# A nanobody against a helix-turn-helix domain

Consider one arginine on a helix of our target, a helix-turn-helix domain protein. The starting nanobody surrounds it with side chains from two of its binding loops, CDR1 and CDR3, while acidic residues lie nearby. Every structure and outcome here is computed, with binding judged from predicted interfaces rather than measured.

The target: MEELNLQLKQIRKMRRMSQGDLAEAVGVSSRVISAWERQETELTIKHAKKICEVLDCTFEELIGEKPSPEQLENSKQLDDLFNKLKDVDAVITELQKRI

The starting nanobody: QVQLQESGGGLVQAGGSLRLSCAASGITSSRNKMAWYRQTPGKQRERIAIISSAGATVYVDSVKGRFTISRDDAKNTMYLQMNSLIPEDTAVYYCNLLRPYYLTYEEFWGRGTQVTVSS

Modelled complex:
Amino acid sequence: MEELNLQLKQIRKMRRMSQGDLAEAVGVSSRVISAWERQETELTIKHAKKICEVLDCTFEELIGEKPSPEQLENSKQLDDLFNKLKDVDAVITELQKRI
Amino acid sequence: QVQLQESGGGLVQAGGSLRLSCAASGITSSRNKMAWYRQTPGKQRERIAIISSAGATVYVDSVKGRFTISRDDAKNTMYLQMNSLIPEDTAVYYCNLLRPYYLTYEEFWGRGTQVTVSS
């Protein structure tokens, strides 16, 4: 039986959070976090959703679905475009105030 | 390139309040985790509050109930509302931003702003 390639510990550490920090934000004990990281117990979908919100990761990242280099580059390009669109929207909003 | 600039520090009497701001420029996505750190001379820099892009927050015990971290993503600005200040809160406060890329990240720091709480 294959175990899930859970990246919970790795992502938590990369986000500079202790098990206690994550436990507080998710609403569980530190022992629950530890058990999840050792895969002694399984995450529920509800907890996985909350973990992703707290750790700023996607569900795919959490379960170890590594994006291809092309997917990473596309994501960066979309983020750059998103920021440019926010800048344009801010200018349009300001101009509309003057009409 | 991401740059962080803190403001709002200064001198305040015990029991008073301050609001720190951290303006970020060059931000490329809303998937940024932000935090406030503080450092007193001779001690290691301590993370006192963190906020995820979804708004989840964690505080150290010494500031819970007194400090509130928040963010305004439309302005790319993070805030720290500091109430009921005590002399032990005297420190340099630093803005921190983590920009995640899968299992790695980029990290950015502000230059810091001094907060001094007099008794």
């Amino acid at each position: 039986m294959e175990e899930l390639n859970l990246q919970l510990k790795q992502i938590r550490k990369m986000r500079r959070m202790s098990q206690g920090d994550l436990a507080e934000a998710v609403g569980v004990s530190s022992r629950v976090i530890s058990a999840w990281e050792r895969q002694e117990t399984e995450l529920t979908i509800k907890h996985a959703k909350k973990i992703c919100e707290v750790l700023d990761c996607t569900f795919e990242e959490l379960i170890g679905e590594k994006p291809s280099p092309e997917q990473l580059e596309n994501s960066k390009q979309l983020d750059d475009l998103f920021n440019k669109l926010k800048d344009v929207d801010a200018v349009i909003t300001e101009l509309q105030k003057r009409i | 390139q991401v740059q962080l600039q803190e403001s709002g520090g200064g001198l305040v009497q015990a029991g008073g309040s301050l609001r720190l701001s951290c303006a970020a420029s060059g931000i490329t996505s809303s998937r940024n985790k932000m935090a406030w750190y503080r450092q007193t001379p001779g001690k290691q820099r301590e993370r006192i509050a963190i906020i995820s892009s979804a708004g989840a927050t964690v505080y150290v015990d010494s500031v819970k109930g007194r400090f509130t971290i928040s963010r305004d993503d439309a302005k790319n600005t993070m805030y720290l509302q500091m109430n009921s200040l005590i002399p032990e809160d005297t420190a340099v406060y630093y803005c921190n931003l983590l920009r995640p890329y899968y299992l790695t990240y980029e990290e950015f720091w502000g230059r810091g702003t001094q907060v001094t709480v007099s008794s």

Numbering is sequential along each chain, with no antibody scheme, making that arginine target Arg15. Substitutions always belong to the binder, and each trial is compared with the current lead.

## Thr28Ser + Ser29Arg + Arg31Thr + Tyr102Phe

In CDR1, Thr28 and Ser29 graze target Asn83, while Arg31 pairs with target Glu61 but sits near positive Arg15. CDR3's Tyr102 rests on target Glu61, Lys66 and Pro67.

Predicted affinity increases, and this becomes the current lead. Ser28 and Arg29 engage target Asp79, by hydrogen bond and salt bridge respectively, and Phe102 keeps the ring's contacts. Thr31 gives up a salt bridge but may relieve repulsion. We cannot apportion the credit.

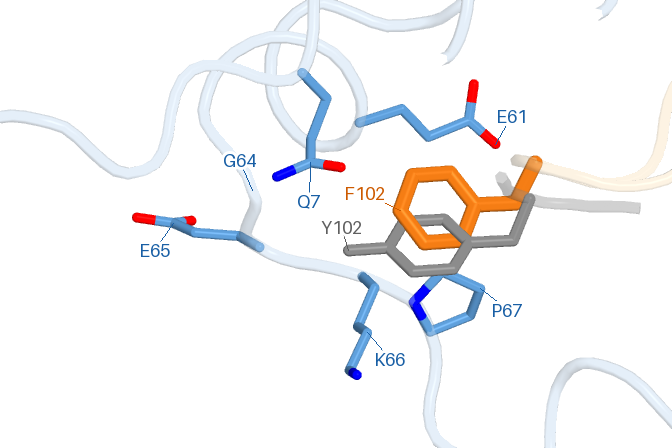
Tyr102Phe by target Glu61, Lys66 and Pro67, with the old side chain gray, the new orange and the target blue. Here and below, any dashes link polar atoms that lie close in one sampled model; the description keeps to bonds found in a majority of the models.

## Arg29Pro + Ala54Pro + Val58Phe + Tyr101His

Arg29 and CDR3's Tyr101 both hold target Asp79. In CDR2, Ala54 touches target Glu53, and Val58 target Asp21 and Ala25.

The variant ranks far worse, with no reliable pose to inspect. The prolines might distort their loops.

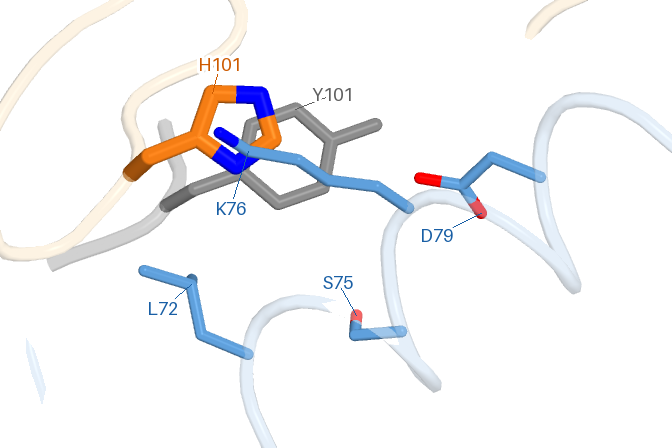
Tyr101His, overlaid on the earlier pose, near target Ser75, Lys76 and Asp79.

## Ile27Trp + Asn32Tyr + Pro100Arg + Thr104Asn

Ile27's backbone bonds to target Lys86, and Pro100 lies against target Arg15. Asn32 and Thr104 make only glancing contact.

This set is predicted to be severely damaging. Its placement is uncertain, but an arginine beside target Arg15 could be repelled.

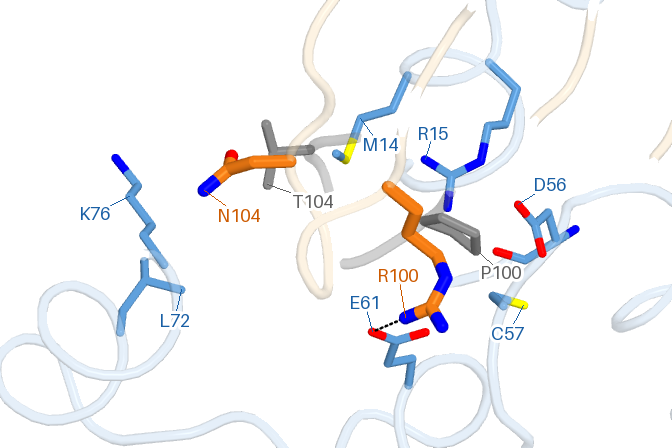
Pro100Arg + Thr104Asn near target Met14, Arg15 and Asp56.

## Lys33Arg + Tyr101Leu

CDR1's Lys33 forms a salt bridge with target Asp56 and bonds to the backbone of target Val54. Tyr101 lies along target Ser75, Lys76 and Asp79.

The pair is predicted to stabilize the complex, and we carry both forward. Arg33 keeps the bridge and backbone bond despite nearby target Arg15, and framework Tyr37 gains a hydrogen bond to target Arg16. Leu101 hardly reaches the target, so the tyrosine's contacts appear dispensable.

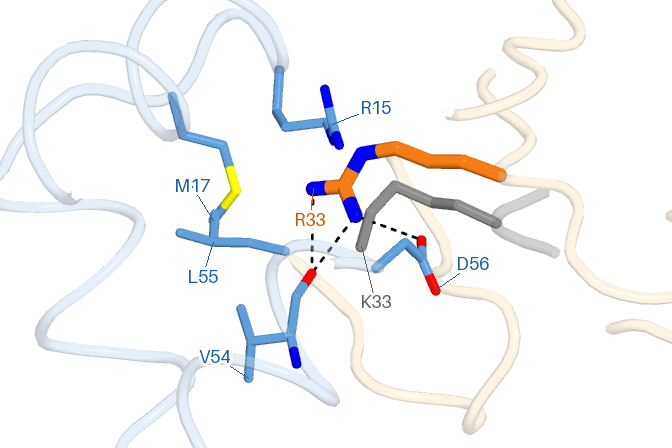
Lys33Arg among target Arg15, Val54 and Asp56.

## Ser53Asn + Thr104Tyr

CDR2's Ser53 bonds through its backbone to target Asp56, while Thr104 skims target Met14 and Arg15.

The substitutions are predicted to be tolerated, ranking about level, so the current lead stays. Asn53 preserves the backbone bond and Tyr104 reaches target Leu72, but Arg29 loses its salt bridge. Gains and losses may cancel.

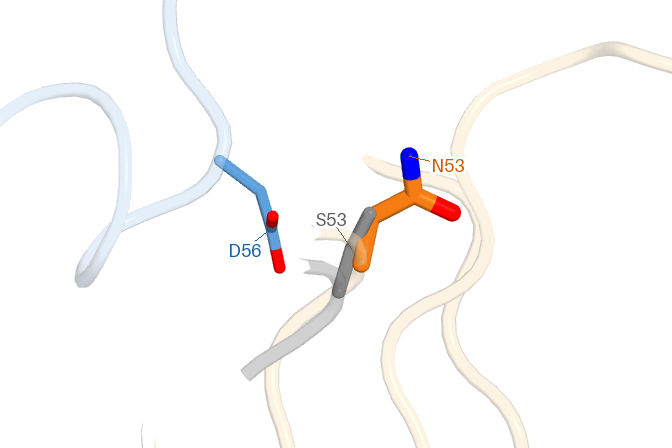
Ser53Asn beside target Asp56.

## Arg29Pro + Phe102Ile + Thr104Ile + Tyr105Trp

Arg29 pairs with target Asp79, and Thr104 is peripheral. Phe102 covers target Glu61 and Glu65 through Pro67, and Tyr105 meets target Met14.

Predicted affinity decreases sharply, and no dependable pose emerges. Losing the flat ring at 102 is one possible cause.

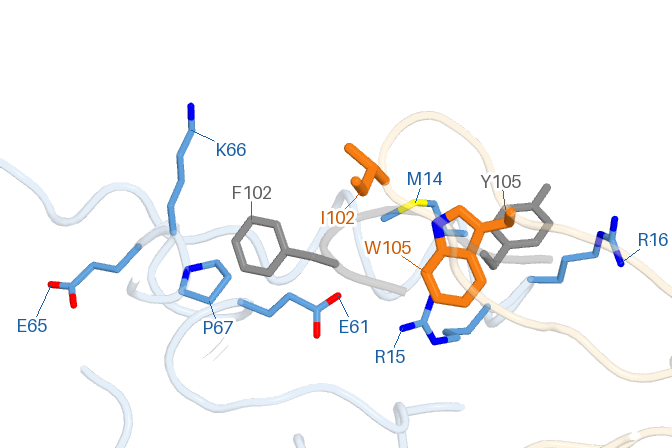
Phe102Ile + Tyr105Trp, overlaid on the earlier pose, near target Met14, Glu61 and Pro67.

## Arg33Ile + Ala54Thr + Thr104Val + Glu107Asp

Arg33 and CDR3's Glu107 form salt bridges with target Asp56 and Arg16, respectively. Ala54 touches target Glu53, and Thr104 contributes little contact.

These changes are predicted to impair binding greatly. The pose is unresolved, though isoleucine cannot form a salt bridge and aspartate may be too short for its partner.

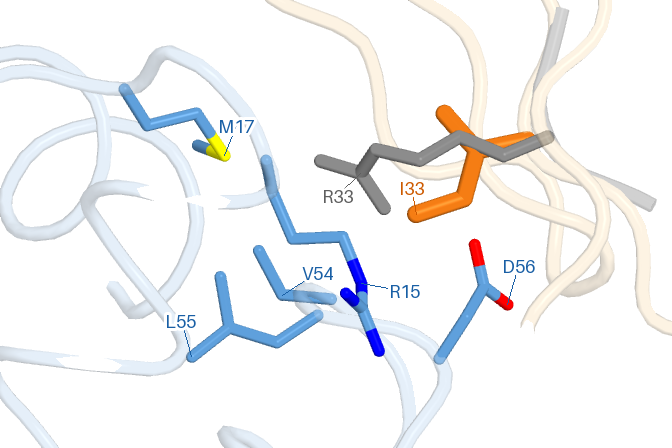
Arg33Ile, overlaid on the earlier pose, near target Arg15, Val54 and Asp56.

## Ile27Thr + Ser28Thr + Val58Leu + Phe102Trp

Ile27 has no steady partner, and Ser28 brushes target Asp79. Val58 meets target Asp21, while Phe102 lies on the target loop around Lys66.

This combination is predicted to be advantageous and becomes the current lead. Trp102 extends to target Glu60 and Gly64, Leu58 adds target Glu24, and Thr28 settles against target Asp79. Larger side chains plausibly cover more surface, although none is tested alone.

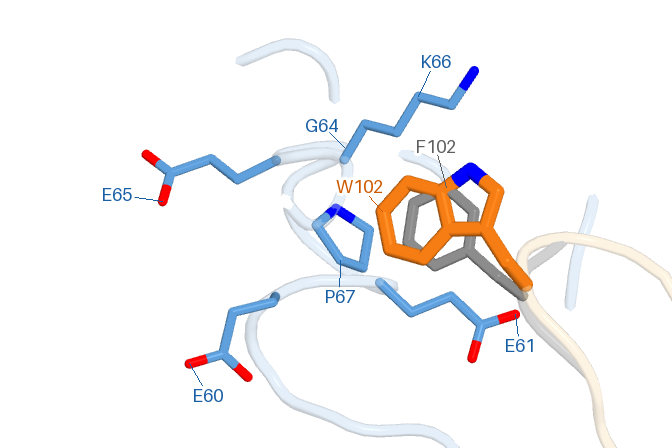
Phe102Trp against target Glu60, Glu61 and Gly64 through Pro67.

## Arg29Asn + Ser52Gly

Arg29 now leans on target Phe82. CDR2's Ser52 bonds to the backbone of target Glu53 and touches target Val54.

The design ranks worse. Asn29 finds no stable partner, and Gly52, lacking a hydroxyl, loses the bond. Either loss could be responsible.

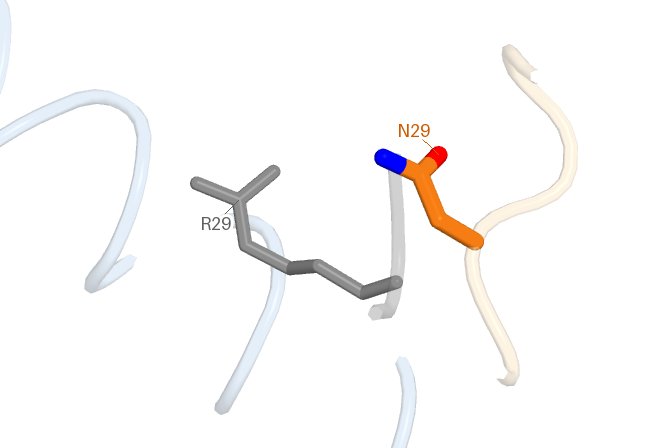
Arg29Asn, with the old binder overlaid on the new pose and no target residue close enough to draw.

## Thr27Ile + Arg33Pro + Leu101Tyr + Thr104Ser

Thr27, Leu101 and Thr104 only graze the target, whereas Arg33 engages target Arg15, Val54 and Asp56.

Here the substitutions are predicted to destabilize the complex strongly. Pro33 still touches target Asp56 but loses the salt bridge and backbone bond. Because the other positions remain marginal, this is the likeliest explanation.

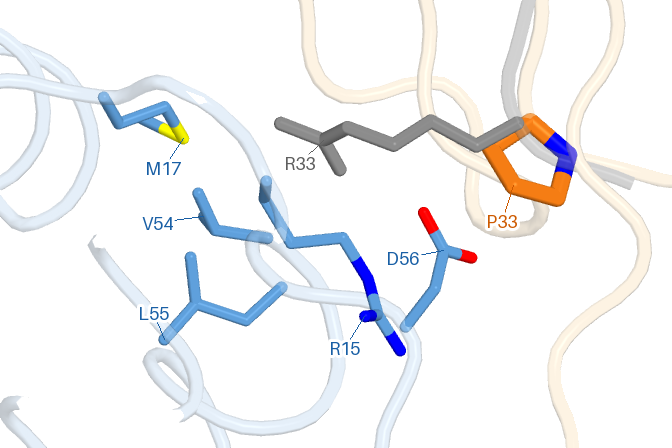
Arg33Pro beside target Arg15, Val54 and Asp56.

## Gly26Tyr + Ser53Asn + Ala54Glu + Leu101Lys

CDR1's Gly26 and Leu101 sit at the fringe. Ser53 hydrogen-bonds to target Asp56, and Ala54 rests on target Glu53.

We get a far worse ranking and no trustworthy pose. Asn53 appeared in a tolerated pair earlier, so suspicion falls more on placing Glu54 beside another acid.

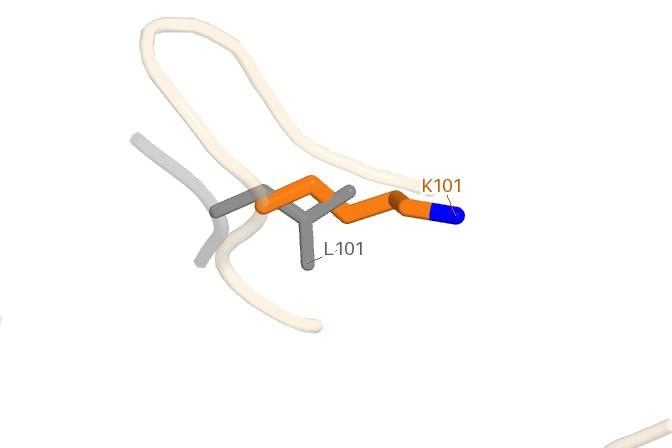
Leu101Lys, overlaid on the earlier pose, with no target residue close enough to draw.

## Gly26Lys + Ile50Lys + Leu101Trp + Leu103Lys

Gly26 and Leu101 have little contact. CDR2's Ile50 meets target Met17, and CDR3's Leu103 nestles against target Gln7, Ile11 and Glu61.

Predicted affinity decreases steeply, leaving the pose in doubt. Charged lysines probably suit these hydrophobic contacts poorly.

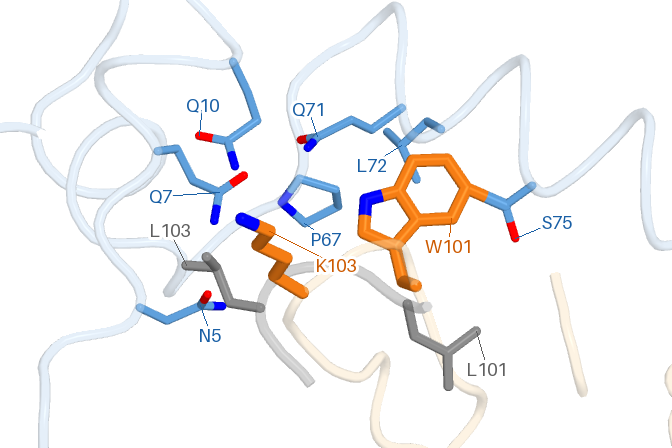
Leu103Lys + Leu101Trp near target Gln7, Gln10 and Leu72.

## Gly26Tyr + Arg29Tyr + Ala56Lys + Leu103Lys

Gly26 skims target Asn83. Arg29, CDR2's Ala56 and Leu103 touch target Phe82, Val54 and Ile11, respectively.

The set is predicted to be highly damaging, again without a credible pose. Lys103 recurs, but lysine could equally crowd the alanine's place against target Val54.

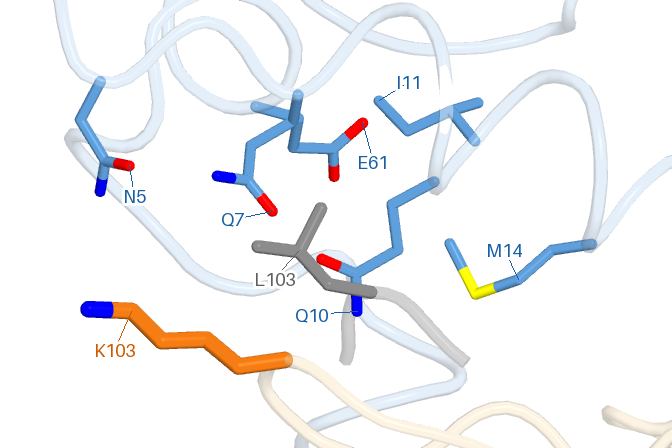
Leu103Lys near target Gln7, Ile11 and Glu61.

## Arg33Leu + Trp102Tyr

Arg33 pairs with target Asp56, and Trp102 spans target Glu60, Glu61 and the adjoining loop.

This variant ranks much worse. Leu33 retains packing but no polar bonds. Tyr102 gains a bond to the backbone of target Lys66 yet covers less surface. Packing alone seems insufficient at 33, although the smaller ring may share the blame.

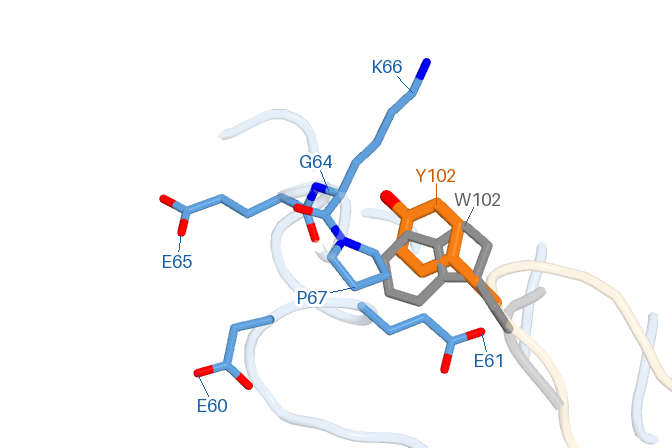
Trp102Tyr against target Glu61, Glu65, Lys66 and Pro67.

## Ser52Asn + Leu58Ile

Ser52 bonds to the backbone of target Glu53, while Leu58 lies on target Asp21 and Glu24.

Modest as they look, these substitutions are predicted to impair binding severely. Asn52 adds a bond to target Val54's backbone, and Ile58 trades target Glu24 for Met17. However, binder Ala54 and Ala56 lose their contacts, suggesting that CDR2 no longer seats closely.

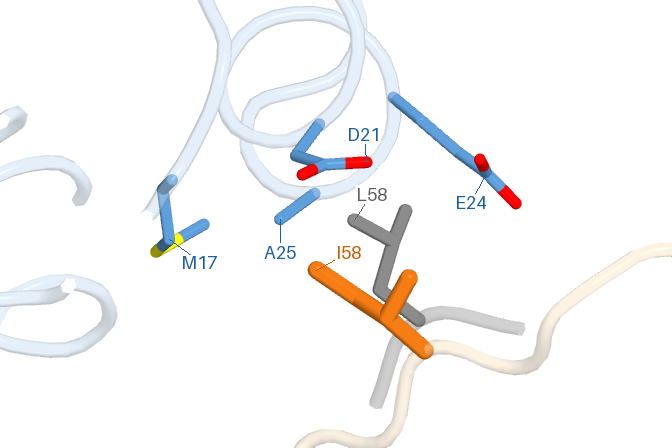
Leu58Ile near target Met17, Asp21 and Glu24.

## Leu98Lys + Glu107Asp

In CDR3, Leu98 lies against target Arg15, and Glu107 pairs with target Arg16.

A large decrease in predicted affinity follows, with no convincing pose. Adding positive charge and shortening an acid both seem ill suited to neighboring arginines.

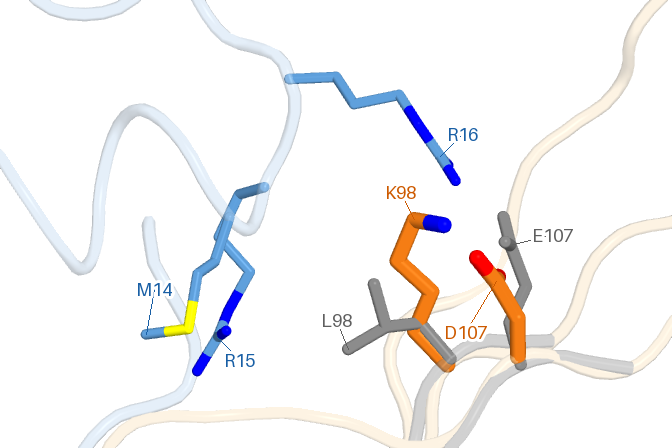
Leu98Lys + Glu107Asp, overlaid on the earlier pose, near target Arg15 and Arg16.

## Gly26Glu + Pro100Asn + Trp102Lys + Leu103Phe

Gly26 is marginal, and Pro100 touches target Arg15 and Asp56. Trp102 covers the target loop, with Leu103 beside target Ile11.

The changes are predicted to destabilize the complex greatly. Asn100 bonds to target Arg15, but Lys102 moves to target Ser75 and Phe103 to target Pro67 and Leu72. CDR3 appears to have slipped from its seat.

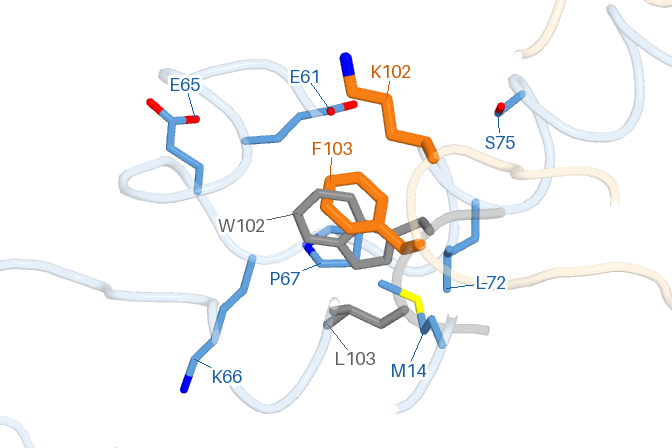
Leu103Phe + Trp102Lys near target Pro67, Leu72 and Ser75, with the old binder overlaid on the new pose.

## Ser53Arg + Ala54Ser + Tyr105Gly + Glu107Ile

Ser53 and Ala54 contact target Asp56 and Glu53, while Tyr105 and Glu107 hold target Met14 and Arg16.

The design ranks far lower and cannot be placed reliably. Removing both a ring and an acid plausibly weakens CDR3's grip.

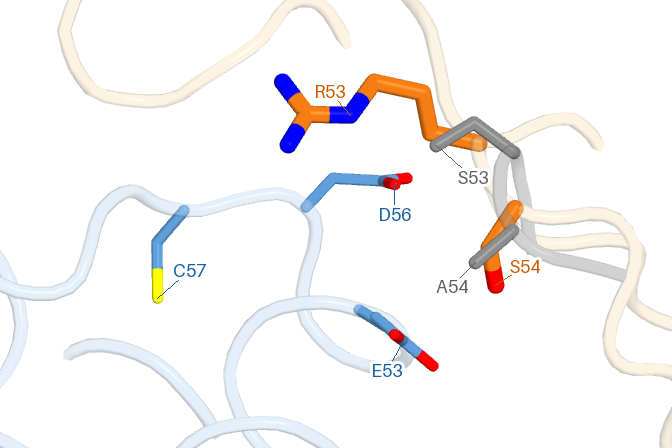
Ser53Arg + Ala54Ser near target Glu53 and Asp56.

## Arg29Gln + Ser53Val + Thr104Arg + Tyr105Lys

Arg29 touches target Phe82, and Ser53 bonds to target Asp56. Thr104 and Tyr105 sit by target Met14.

This group is predicted to be very damaging, and its pose is uncertain. Valine lacks serine's hydroxyl, and the new positive charges may clash with the target's arginines.

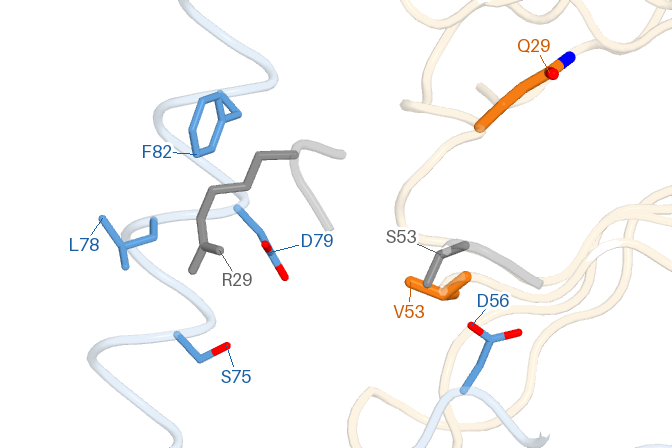
Arg29Gln + Ser53Val, overlaid on the earlier pose, near target Asp56, Asp79 and Phe82.

## What the predictions favor

The best design carries Ile27Thr + Ser29Arg + Arg31Thr + Lys33Arg + Val58Leu + Tyr101Leu + Tyr102Trp. It ranks far better than the start, with a confidently predicted interface.

Its sequence: QVQLQESGGGLVQAGGSLRLSCAASGTTRSTNRMAWYRQTPGKQRERIAIISSAGATLYVDSVKGRFTISRDDAKNTMYLQMNSLIPEDTAVYYCNLLRPLWLTYEEFWGRGTQVTVSS

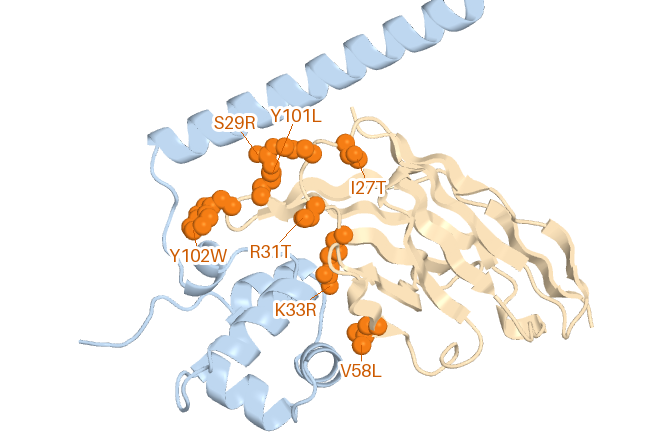
The final complex, with the target pale blue, the binder pale orange and side chains that differ from the start as orange spheres.

Since substitutions come in groups, individual preferences remain inferences. The predictions favor a long positive side chain at binder position 33 for target Asp56, and a broad aromatic at 102 over the target loop. Around target Arg15 they favor nonpolar Leu98 and Pro100, with Glu107 reaching target Arg16.

Hydrophobic Ile50, Leu103 and Tyr105 suit target Met17, Ile11 and Met14, respectively. CDR2 seems to fit best with small residues at 52, 54 and 56, including serine's hydroxyl at 52, and leucine at 58. Framework Arg47 and Lys64 complement target Asp21 and Glu24.

The predictions argue against removing the charge at 33, putting lysine on hydrophobic contacts, introducing loop prolines, or adding positive charge near the target's arginines. An extra hydrogen bond is little help if the surrounding fit is lost.